Reworking a Nanobody Interface on the Accessory Factor UbiT

The target was UbiT, the ubiquinone anaerobic biosynthesis accessory factor, from an unclassified Pseudoalteromonas; the sequence used may be one domain of the protein. UbiT supports the oxygen-independent route to ubiquinone. The binder was a nanobody of 123 residues. Both the structures and the outcomes below were computed, not measured: each effect on binding was judged from a modelled complex and the scores of its interface.

Target sequence: MKNYLESSIKNGLAILPIMGSKLLAAMPNVVQKAPLQQVLNYVFREELGTGELEFLAGRILKLEVTDLHHCWYIGLIQGSLKIIEGPHFDVEFKGQLNDFIRLSAGRADPDQLFFNRRLAIAGDTELGLEIKSCLENLDPQNLPKPLHWLSQSHCNLLEKYGFDL

Starting nanobody sequence: QVQLQESGGGLVQAGSSLRLACAATGSILRVDTMGWYRQAPGKQRGMVAIIKENGRTKYADSVKGRFTISRDNAKNTVYLQMNSLKPEDTATYYCHALVIVRRGGIFVLDPYWGQGTQVTVSS

The two are predicted to dock like this:
Amino acid sequence: MKNYLESSIKNGLAILPIMGSKLLAAMPNVVQKAPLQQVLNYVFREELGTGELEFLAGRILKLEVTDLHHCWYIGLIQGSLKIIEGPHFDVEFKGQLNDFIRLSAGRADPDQLFFNRRLAIAGDTELGLEIKSCLENLDPQNLPKPLHWLSQSHCNLLEKYGFDL
Amino acid sequence: QVQLQESGGGLVQAGSSLRLACAATGSILRVDTMGWYRQAPGKQRGMVAIIKENGRTKYADSVKGRFTISRDNAKNTVYLQMNSLKPEDTATYYCHALVIVRRGGIFVLDPYWGQGTQVTVSS
């Protein structure tokens, strides 16, 4: 029955961040950090090659995903993005899982998310604006193709079942 | 702290022009994005136009070619020139801005709204 399937999909989407939070809490740091680090370097490969991310050299971005109850500390070391240890950071970038997915998929306007207090930047304001500019220029085609397809499919489900802005 | 003050609304006939202005004042480090939103009775608030600090603009499809947004960064002021007004443009127009402010010893990028200015276009 379509109604039972639709209800199951809505329920699965609603609990995804909770399940993700529990999974991250159970994982060793090495297992969770390496894939994220590889994806970040792939996504930003053009910007790394042109030096557009050099504003991050010697600085630390804290990325907090609030509904996962988890954060990562990101630096630029020897020309590549690295997940490093906290708690020190220069700028904090904060939001919810599905909004980060929408941004990576090209399905959300960063300005609208800031306007609605869905995204936040605090700390070093000049560094924060550089990060905002990178988000605004993010090309969803820079995702690895399986992740691009998954992010588009996930956003399609979010929009269909009323989890959209 | 930070206040957005709109001006320039009013009652006009269809085909007329209006110019809205909005100044951001207070304890402001920097104004990033400024813009205009509007809300007609019974409808949701929707984007009309935004302008970034570097001058890049974005418009709603319903106003392209008729409305022009501009800003004076020295005055932290955004303007909306509204030409060829239609009755469908009748709404409360809200100024909106992303502003860097100092809060509790740190700097944050926060959204602010004006109180709104009424634009009424009679047929």
């Amino acid at each position: 029955m379509k109604n039972y399937l639709e209800s199951s999909i809505k329920n699965g989407l609603a609990i995804l961040p909770i399940m993700g939070s529990k999974l991250l809490a159970a994982m060793p740091n090495v297992v969770q950090k390496a894939p994220l680090q590889q994806v970040l370097n792939y996504v930003f490969r053009e910007e790394l090659g042109t030096g557009e991310l050099e504003f991050l050299a010697g600085r630390i971005l804290k990325l907090e995903v609030t509904d996962l109850h988890h954060c990562w500390y990101i630096g630029l070391i020897q020309g590549s993005l690295k997940i490093i240890e906290g708690p020190h950071f220069d700028v904090e970038f904060k939001g919810q899982l599905n909004d980060f997915i929408r941004l990576s998929a090209g399905r959300a306007d960063p300005d609208q998310l800031f306007f609605n207090r869905r995204l936040a930047i605090a700390g070093d304001t000049e560094l924060g604006l550089e990060i905002k500019s990178c988000l605004e220029n993010l090309d969803p085609q820079n995702l690895p193709k399986p992740l691009h397809w998954l992010s588009q499919s996930h956003c399609n489900l979010l929009e269909k079942y009323g989890f959209d802005l | 702290q930070v206040q957005l003050q709109e001006s320039g609304g009013g009652l006009v006939q269809a085909g007329s022009s209006l110019r809205l202005a909005c100044a951001a004042t207070g304890s402001i480090l920097r104004v990033d994005t400024m813009g205009w939103y509007r809300q007609a009775p019974g409808k949701q608030r929707g984007m009309v136009a935004i302008i970034k600090e570097n001058g890049r603009t974005k418009y709603a499809d319903s106003v392209k070619g008729r409305f022009t947004i501009s800003r004076d960064n020295a005055k932290n002021t955004v303007y909306l020139q509204m030409n060829s007004l239609k009755p469908e443009d009748t709404a409360t127009y809200y100024c909106h801005a992303l502003v860097i402010v100092r809060r509790g010893g740190i700097f944050v990028l926060d959204p602010y709204w004006g109180q709104g200015t009424q634009v009424t276009v009679s047929s």

Residues are numbered sequentially along each chain, so nanobody positions do not follow an antibody numbering scheme.

In its modelled pose, the starting nanobody used all three CDRs. The target offered a mixed surface: the aromatic side chains of Phe114 and Phe115, the acidic residues Asp109, Asp111 and Glu136, the basic residues Arg117 and Lys132, and a strand edge around Ile121 to Gly123. From CDR1, the binder's Arg30 lay against target Leu129, Asp32 formed a salt bridge with Lys132, and Thr33 hydrogen-bonded to Asp111. From CDR2, Lys52 paired with Asp111 and Glu136, and Lys58 with Asp109. CDR3 supplied most of the nonpolar contact: Leu98 and Leu109 met Phe114, His96 met Phe115, and Ile100 met Thr125 and Leu129. The backbones of binder residues Phe107 and Leu109 hydrogen-bonded to those of target Gly123 and Ile121, while Asp110 formed a salt bridge with Arg117. This design served as the first template.

1. The first candidate carried asparagine in place of Ile50, a CDR2 residue whose only contact was a slight one with target Asp111. The predicted effect of this replacement on binding was favorable, and the candidate became the template. Asn50 itself made no steady contact with the target. Elsewhere, the binder's Arg30 now met Glu126 and Leu109 met Ile121 and Leu129, but Asp32 and Leu109 no longer lay against Lys132, and the salt bridge from Asp110 to Arg117 was absent. These mixed changes do not clearly explain the gain.

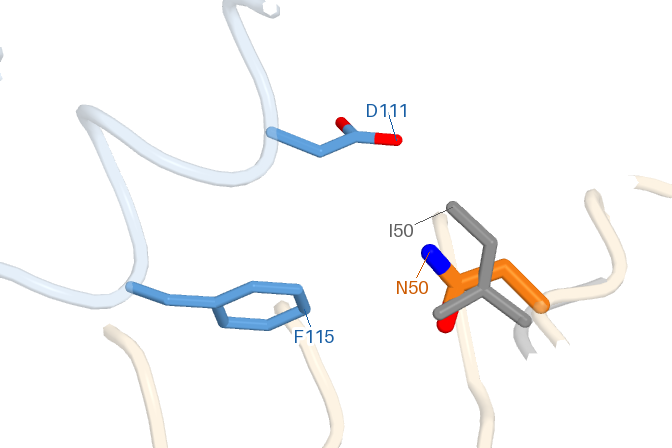
Asparagine in place of binder Ile50, near target Asp111 and Phe115; the old side chain is gray, the new one orange and the target's residues blue. Dashes in these pictures mark polar contacts in a single prediction; only those that persist from model to model count as bonds in the text.

2. The next candidate carried glycine in place of Phe107 in CDR3. The phenylalanine ring lay against target Thr125, while the residue's backbone hydrogen-bonded to the backbone of Gly123. Engagement of the target by the glycine variant was predicted to intensify, and the replacement was carried forward. The backbone hydrogen bond survived and the contact with Thr125 disappeared. The binder's Asp110 regained its salt bridge with Arg117, while Val108 lost its contact with Ala122. A plausible inference is that the large aromatic side chain was dispensable here, since the backbone kept its bond without it.

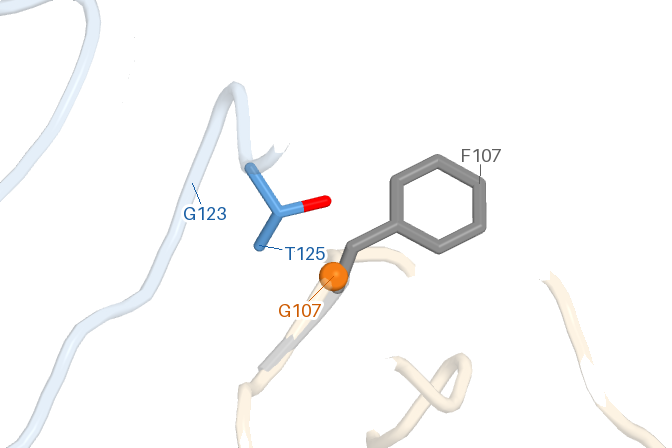
Glycine in place of binder Phe107, near target Gly123 and Thr125.

3. Valine in place of Ile106 came next. This CDR3 isoleucine touched target Ala122 and Gly123 only lightly. When introduced into this binder, the replacement was predicted to have no effect on binding, and the template stayed as it was. Val106 kept a light contact with Gly123 alone. Both side chains are nonpolar and differ little in size, which probably accounts for the small consequence.

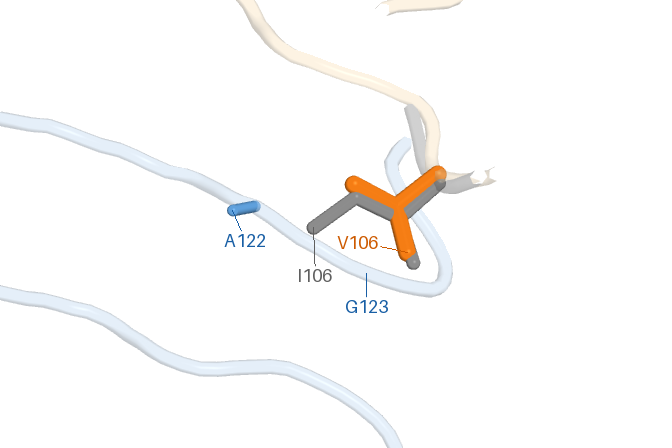
Valine in place of binder Ile106, near target Ala122 and Gly123.

4. In the following candidate, tyrosine stood in place of Lys52. This CDR2 lysine formed salt bridges with target Asp111 and Glu136, although it also sat near the like-charged Lys132. The tyrosine variant was predicted to lose a great deal of affinity, and it was not adopted. Tyr52 hydrogen-bonded to Asp111 and lay against it, but both salt bridges were gone. The binder's Arg30 also lost a salt bridge with Glu126, and contacts from Leu98 to Asp111 and Leu109 to Leu129 vanished; a backbone hydrogen bond from Pro111 to Arg117 was the one addition. The likely reason is that a neutral side chain cannot replace a positive charge beside two acidic residues.

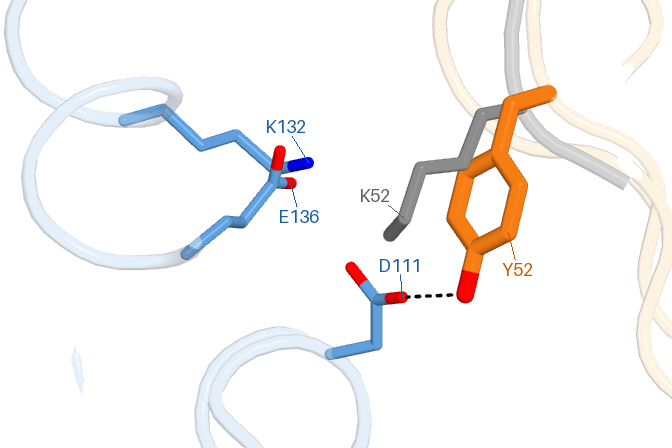
Tyrosine in place of binder Lys52, near target Asp111, Lys132 and Glu136.

5. Three replacements were then combined: lysine in place of Arg30, arginine in place of Lys52 and arginine in place of Glu53. Arg30 held a salt bridge with target Glu126 and lay against Leu129; Lys52 paired with Asp111 and Glu136; Glu53 made no steady contact. The combination was evaluated for its effect on binding, and the predicted call was favorable, so all three entered the template. Lys30 kept only the Leu129 contact. Arg52 formed salt bridges with Asp109, Asp111 and Glu136, and Arg53 lay against Leu129. Among other shifts, the binder's Asp32 again met Lys132, Ile106 met Gly123, and Leu109 drew away from Ile121 and Leu129. Added positive charge near an acidic surface may have helped, but the individual contributions cannot be separated.

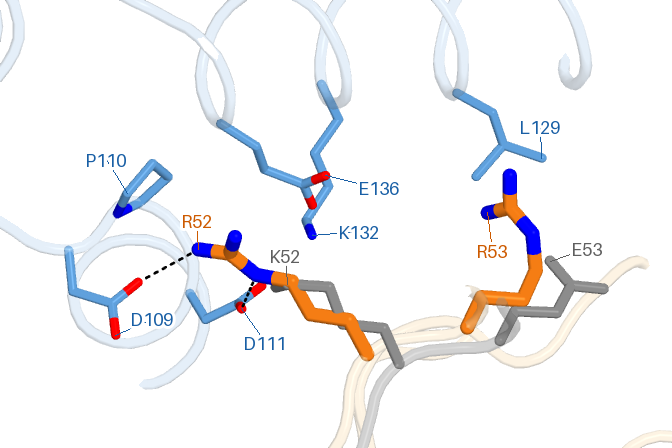
Arginine in place of binder Lys52 and of Glu53, near target Asp109, Pro110, Asp111, Leu129, Lys132 and Glu136.

6. Position 50 was revisited with threonine in place of Asn50, which had only a glancing contact with target Phe115. Checked in silico, the replacement looked like a wash, and asparagine was retained. Thr50 made similarly slight contacts with Gln112 and Phe115. Both side chains are small and polar, and neither appears to contribute much directly.

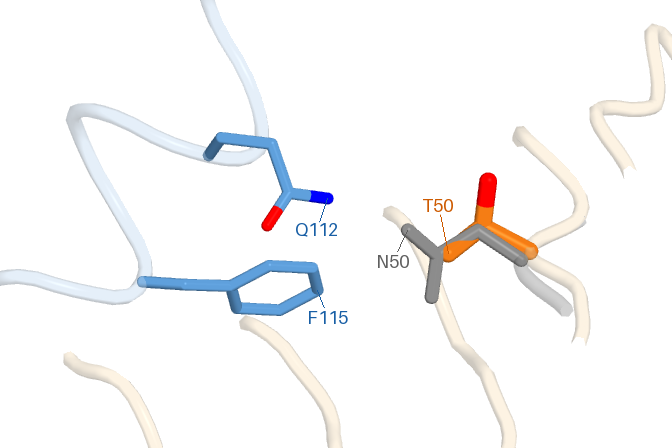
Threonine in place of binder Asn50, near target Gln112 and Phe115.

7. Another triple candidate had phenylalanine in place of Leu29, isoleucine in place of Ala97 and phenylalanine in place of Leu98. Leu29 and Ala97 had slight contacts with target Thr125 and Phe115 respectively, whereas Leu98 lay firmly against Asp111, Phe114 and Phe115. The predicted effect on binding was severely detrimental, and the template was unchanged. The model did not settle on a reliable placement, so no new contacts can be described. All three replacements added bulk, which may have crowded the interface, but the fault cannot be assigned to any one of them.

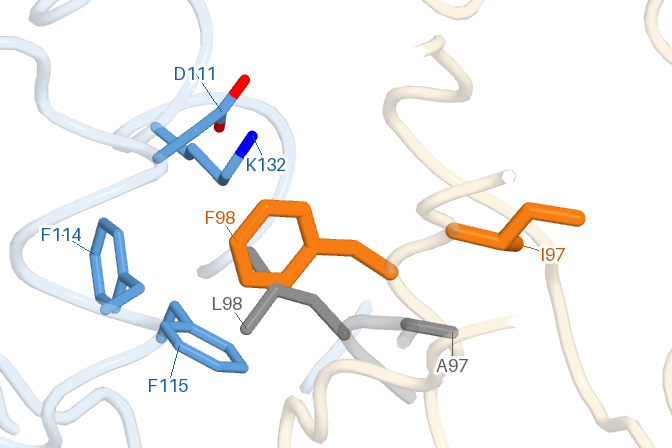
Phenylalanine in place of binder Leu98 and isoleucine in place of Ala97, near target Asp111, Phe114, Phe115 and Lys132.

8. The next candidate combined asparagine in place of Thr33, histidine in place of Arg52 and glutamine in place of Asp110. Thr33 hydrogen-bonded to target Asp111 and lay against Asp111 and Phe115; Arg52 formed salt bridges with Asp109, Asp111 and Glu136; Asp110 formed one with Arg117. Engagement of the target was predicted to wane sharply, and none of the three was kept. Asn33 retained the hydrogen bond but not the packing, His52 kept only a hydrogen bond to Glu136, and Gln110 hydrogen-bonded to Arg117. The binder's Arg53 gained a hydrogen bond to Ser133. The loss of charge pairing at two positions is a reasonable explanation, although the replacements were not tested separately here.

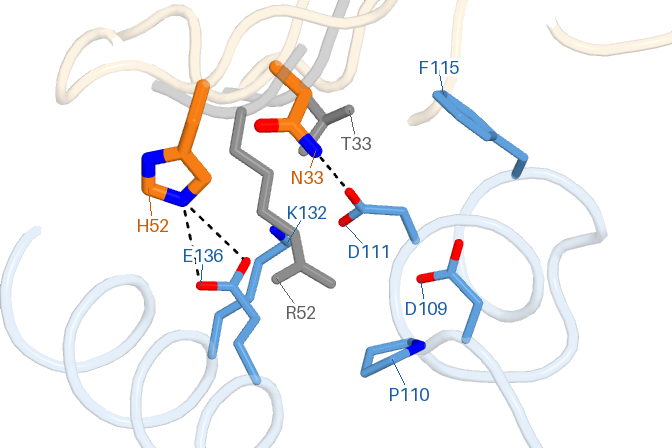
Histidine in place of binder Arg52 and asparagine in place of Thr33, near target Asp109, Pro110, Asp111, Phe115, Lys132 and Glu136.

9. Asparagine in place of Leu109 followed. This CDR3 leucine lay against target Phe114 and Lys132, and its backbone hydrogen-bonded to that of Ile121. When introduced into this binder, the replacement was predicted to impair binding badly, and leucine stayed. The modelled pose shifted, and Asn109 held no steady contact with the target. The probable reason is that a polar side chain could not replace leucine's nonpolar contact.

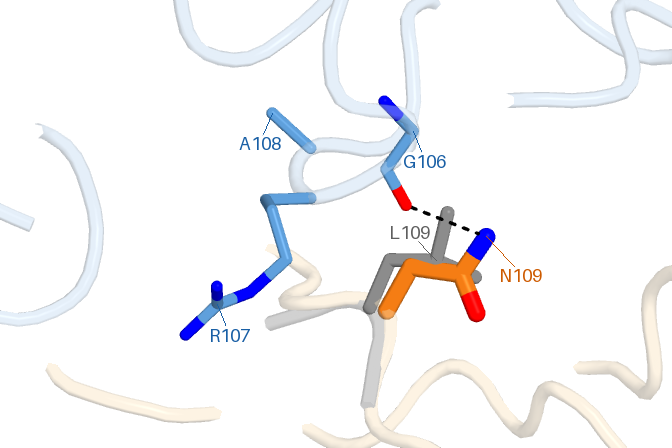
Asparagine in place of binder Leu109, with the old binder laid onto the new pose, near target Gly106, Arg107 and Ala108.

10. Valine in place of Ile106 was examined again, now in the altered template, where the isoleucine lay against target Gly123. The valine variant was predicted to keep the affinity of the template, which remained as it was. Val106 made the same contact with Gly123. As before, the modest change in nonpolar bulk seems to have mattered little.

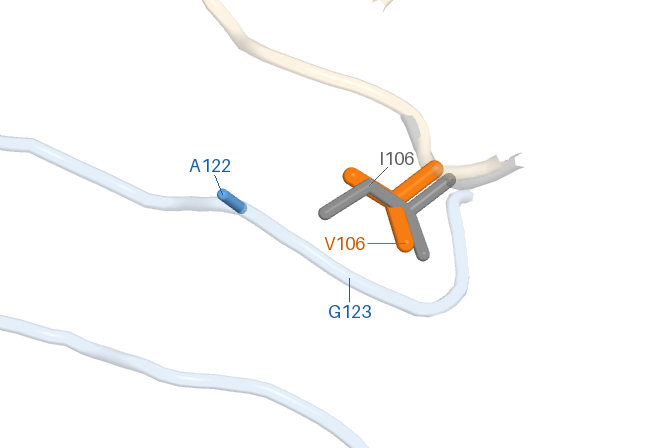
Valine in place of binder Ile106 in the later template, near target Ala122 and Gly123.

11. Histidine in place of Lys30 was the next replacement. The CDR1 lysine lay against target Leu129 without forming a salt bridge. The candidate was evaluated for its effect on binding, and the predicted call was neutral, leaving lysine in the template. His30 also lay against Leu129. The preserved contact fits the result, and suggests that lysine's particular shape was not essential.

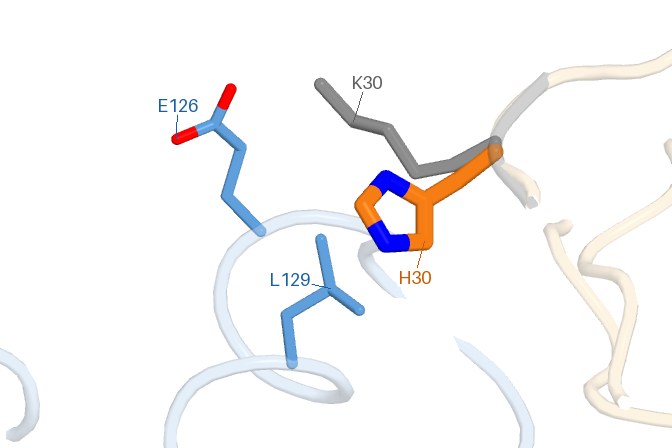
Histidine in place of binder Lys30, near target Glu126 and Leu129.

12. Glutamine in place of Leu98 changed a central CDR3 residue that lay against target Asp111, Phe114 and Phe115. Checked in silico, this looked like a major binder downgrade, and it was set aside. The Gln98 side chain hydrogen-bonded to Asp111, at both its backbone and its side chain, and to Lys132; the binder's Arg56 gained a hydrogen bond to Asn137. Contact with the two phenylalanines was lost. The new polar bonds probably did not compensate for that missing nonpolar contact.

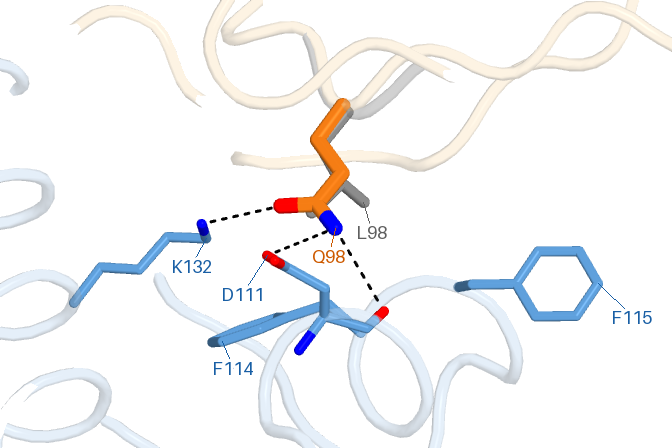
Glutamine in place of binder Leu98, near target Asp111, Phe114, Phe115 and Lys132.

13. A further triple candidate had arginine in place of Lys58, tyrosine in place of Gly107 and tyrosine in place of Leu109. Lys58 formed a salt bridge with target Asp109, Gly107 held the backbone hydrogen bond to Gly123, and Leu109 combined contacts to Phe114 and Lys132 with a backbone bond to Ile121. The predicted effect on binding was strongly detrimental, and the template was retained. The modelled placement was too uncertain to assign new contacts. The two added aromatic rings may have been too bulky, but this candidate cannot show which replacement did the harm.

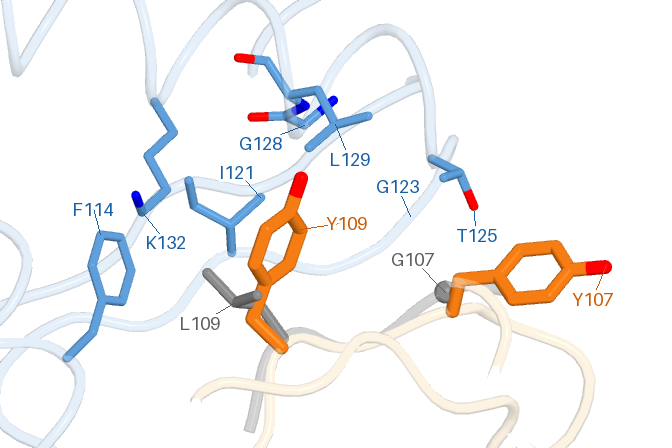
Tyrosine in place of binder Leu109 and of Gly107, near target Phe114, Ile121, Gly123, Thr125, Gly128, Leu129 and Lys132.

14. Asparagine in place of Gly107 tested the same position alone. The glycine's contact was its backbone hydrogen bond to target Gly123. Engagement of the target by the asparagine variant was predicted to persist unchanged, and glycine was kept. Asn107 preserved the backbone bond and also lay against Thr125. Around it, the binder's Val108 met Ala122 and Leu109 met Ile121 and Leu129, while Lys30 lost Leu129 and both Asp32 and Leu109 lost Lys132. These gains and losses may have offset one another.

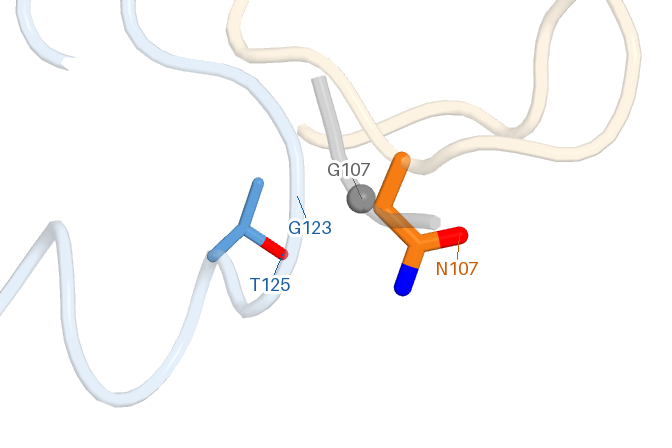
Asparagine in place of binder Gly107, near target Gly123 and Thr125.

15. Tyrosine in place of Thr33 altered the CDR1 residue that hydrogen-bonded to target Asp111 and lay against Asp111 and Phe115. When introduced into this binder, the replacement was predicted to impair binding greatly, and threonine remained. Tyr33 still lay against both target residues but lost the hydrogen bond. The salt bridges from the binder's Arg52 and Lys58 to Asp109 also disappeared. The much larger side chain may have disturbed the neighboring charge pairs.

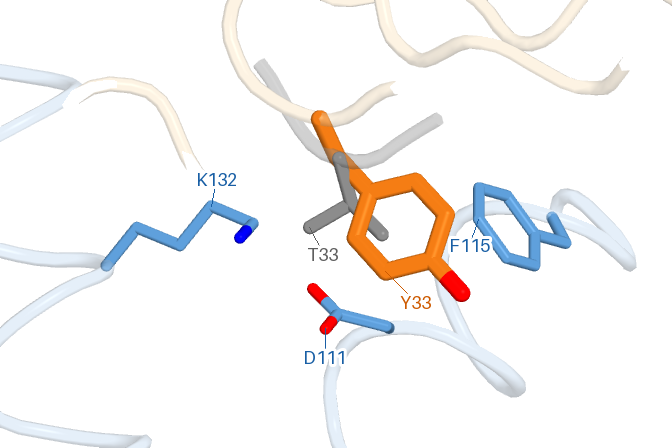
Tyrosine in place of binder Thr33, near target Asp111, Phe115 and Lys132.

16. Histidine in place of Ile106 put a polar ring where the isoleucine lay against target Gly123. The histidine variant was predicted to keep the affinity of the template, and isoleucine stayed. His106 lay against both Ala122 and Gly123. The slightly broader contact brought no predicted benefit, which suggests that this position has limited influence.

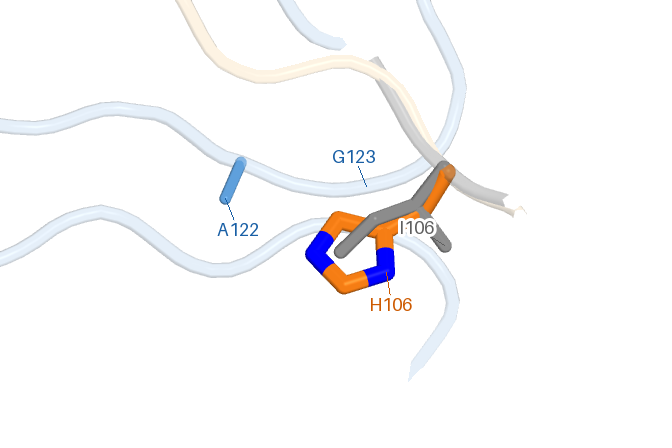
Histidine in place of binder Ile106, near target Ala122 and Gly123.

17. Leucine in place of Ile106 likewise began from the contact with target Gly123. The replacement was evaluated for its effect on binding, and the predicted call was neutral, so the template stood. Leu106 kept the Gly123 contact. The two side chains are nonpolar and equal in size, consistent with the unchanged result.

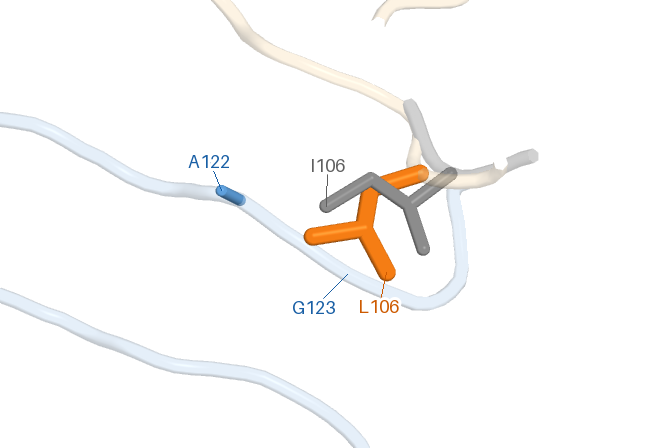
Leucine in place of binder Ile106, near target Ala122 and Gly123.

The overall best design was therefore the template established by the fifth candidate. It differed from the starting nanobody by Lys30, Asn50, Arg52, Arg53 and Gly107, and its predicted binding was far better than the start's.

Final nanobody sequence: QVQLQESGGGLVQAGSSLRLACAATGSILKVDTMGWYRQAPGKQRGMVANIRRNGRTKYADSVKGRFTISRDNAKNTVYLQMNSLKPEDTATYYCHALVIVRRGGIGVLDPYWGQGTQVTVSS

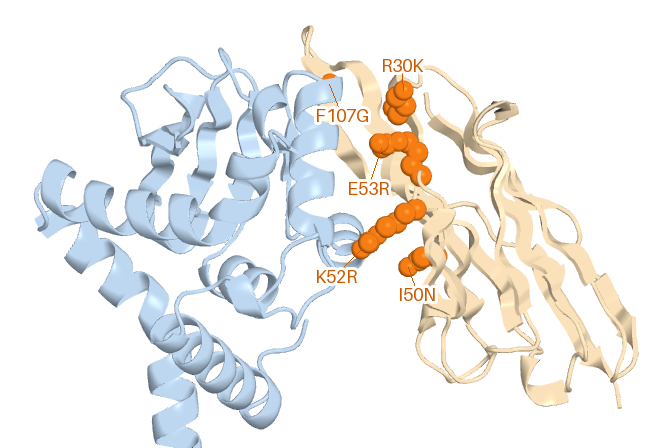
The whole final complex, with the target pale blue, the binder pale orange and the side chains that differ from the start shown as orange spheres.

Taken together, the predictions favor a binder that pairs a nonpolar CDR3 with positive charge in CDR2. Binder positions 98 and 109 carry the nonpolar part, and leucine suits both: it meets target Phe114 from each position, and Phe115 from position 98. A polar side chain at either was predicted to be very costly. Larger aromatic ones appeared only in failed combinations, so they merit caution rather than a firm verdict.

At position 52, the predictions favor a basic side chain facing target Asp109, Asp111 and Glu136. Tyrosine alone was predicted to be much worse, while arginine arrived in a favorable combination and its own share is unknown. The same doubt applies to arginine at 53. Lys58, opposite Asp109, and Asp110, opposite Arg117, form sensible charge pairs, but neither was tested alone. Position 33 favors the small, hydrogen-bonding threonine over the bulky tyrosine.

Other positions appear more forgiving. At 107, glycine was predicted to be better than phenylalanine and asparagine equal to glycine, so a large side chain seems unnecessary as long as the backbone bond to target Gly123 remains. At 50, asparagine was favored over isoleucine, and threonine matched it, though the contacts do not show why. Position 30 accepted lysine or histidine, and position 106 accepted isoleucine, valine, leucine or histidine. What the predictions warn against most clearly is giving up the leucine contacts with the target's phenylalanines, removing the positive charge at 52, or forcing a bulky ring into position 33.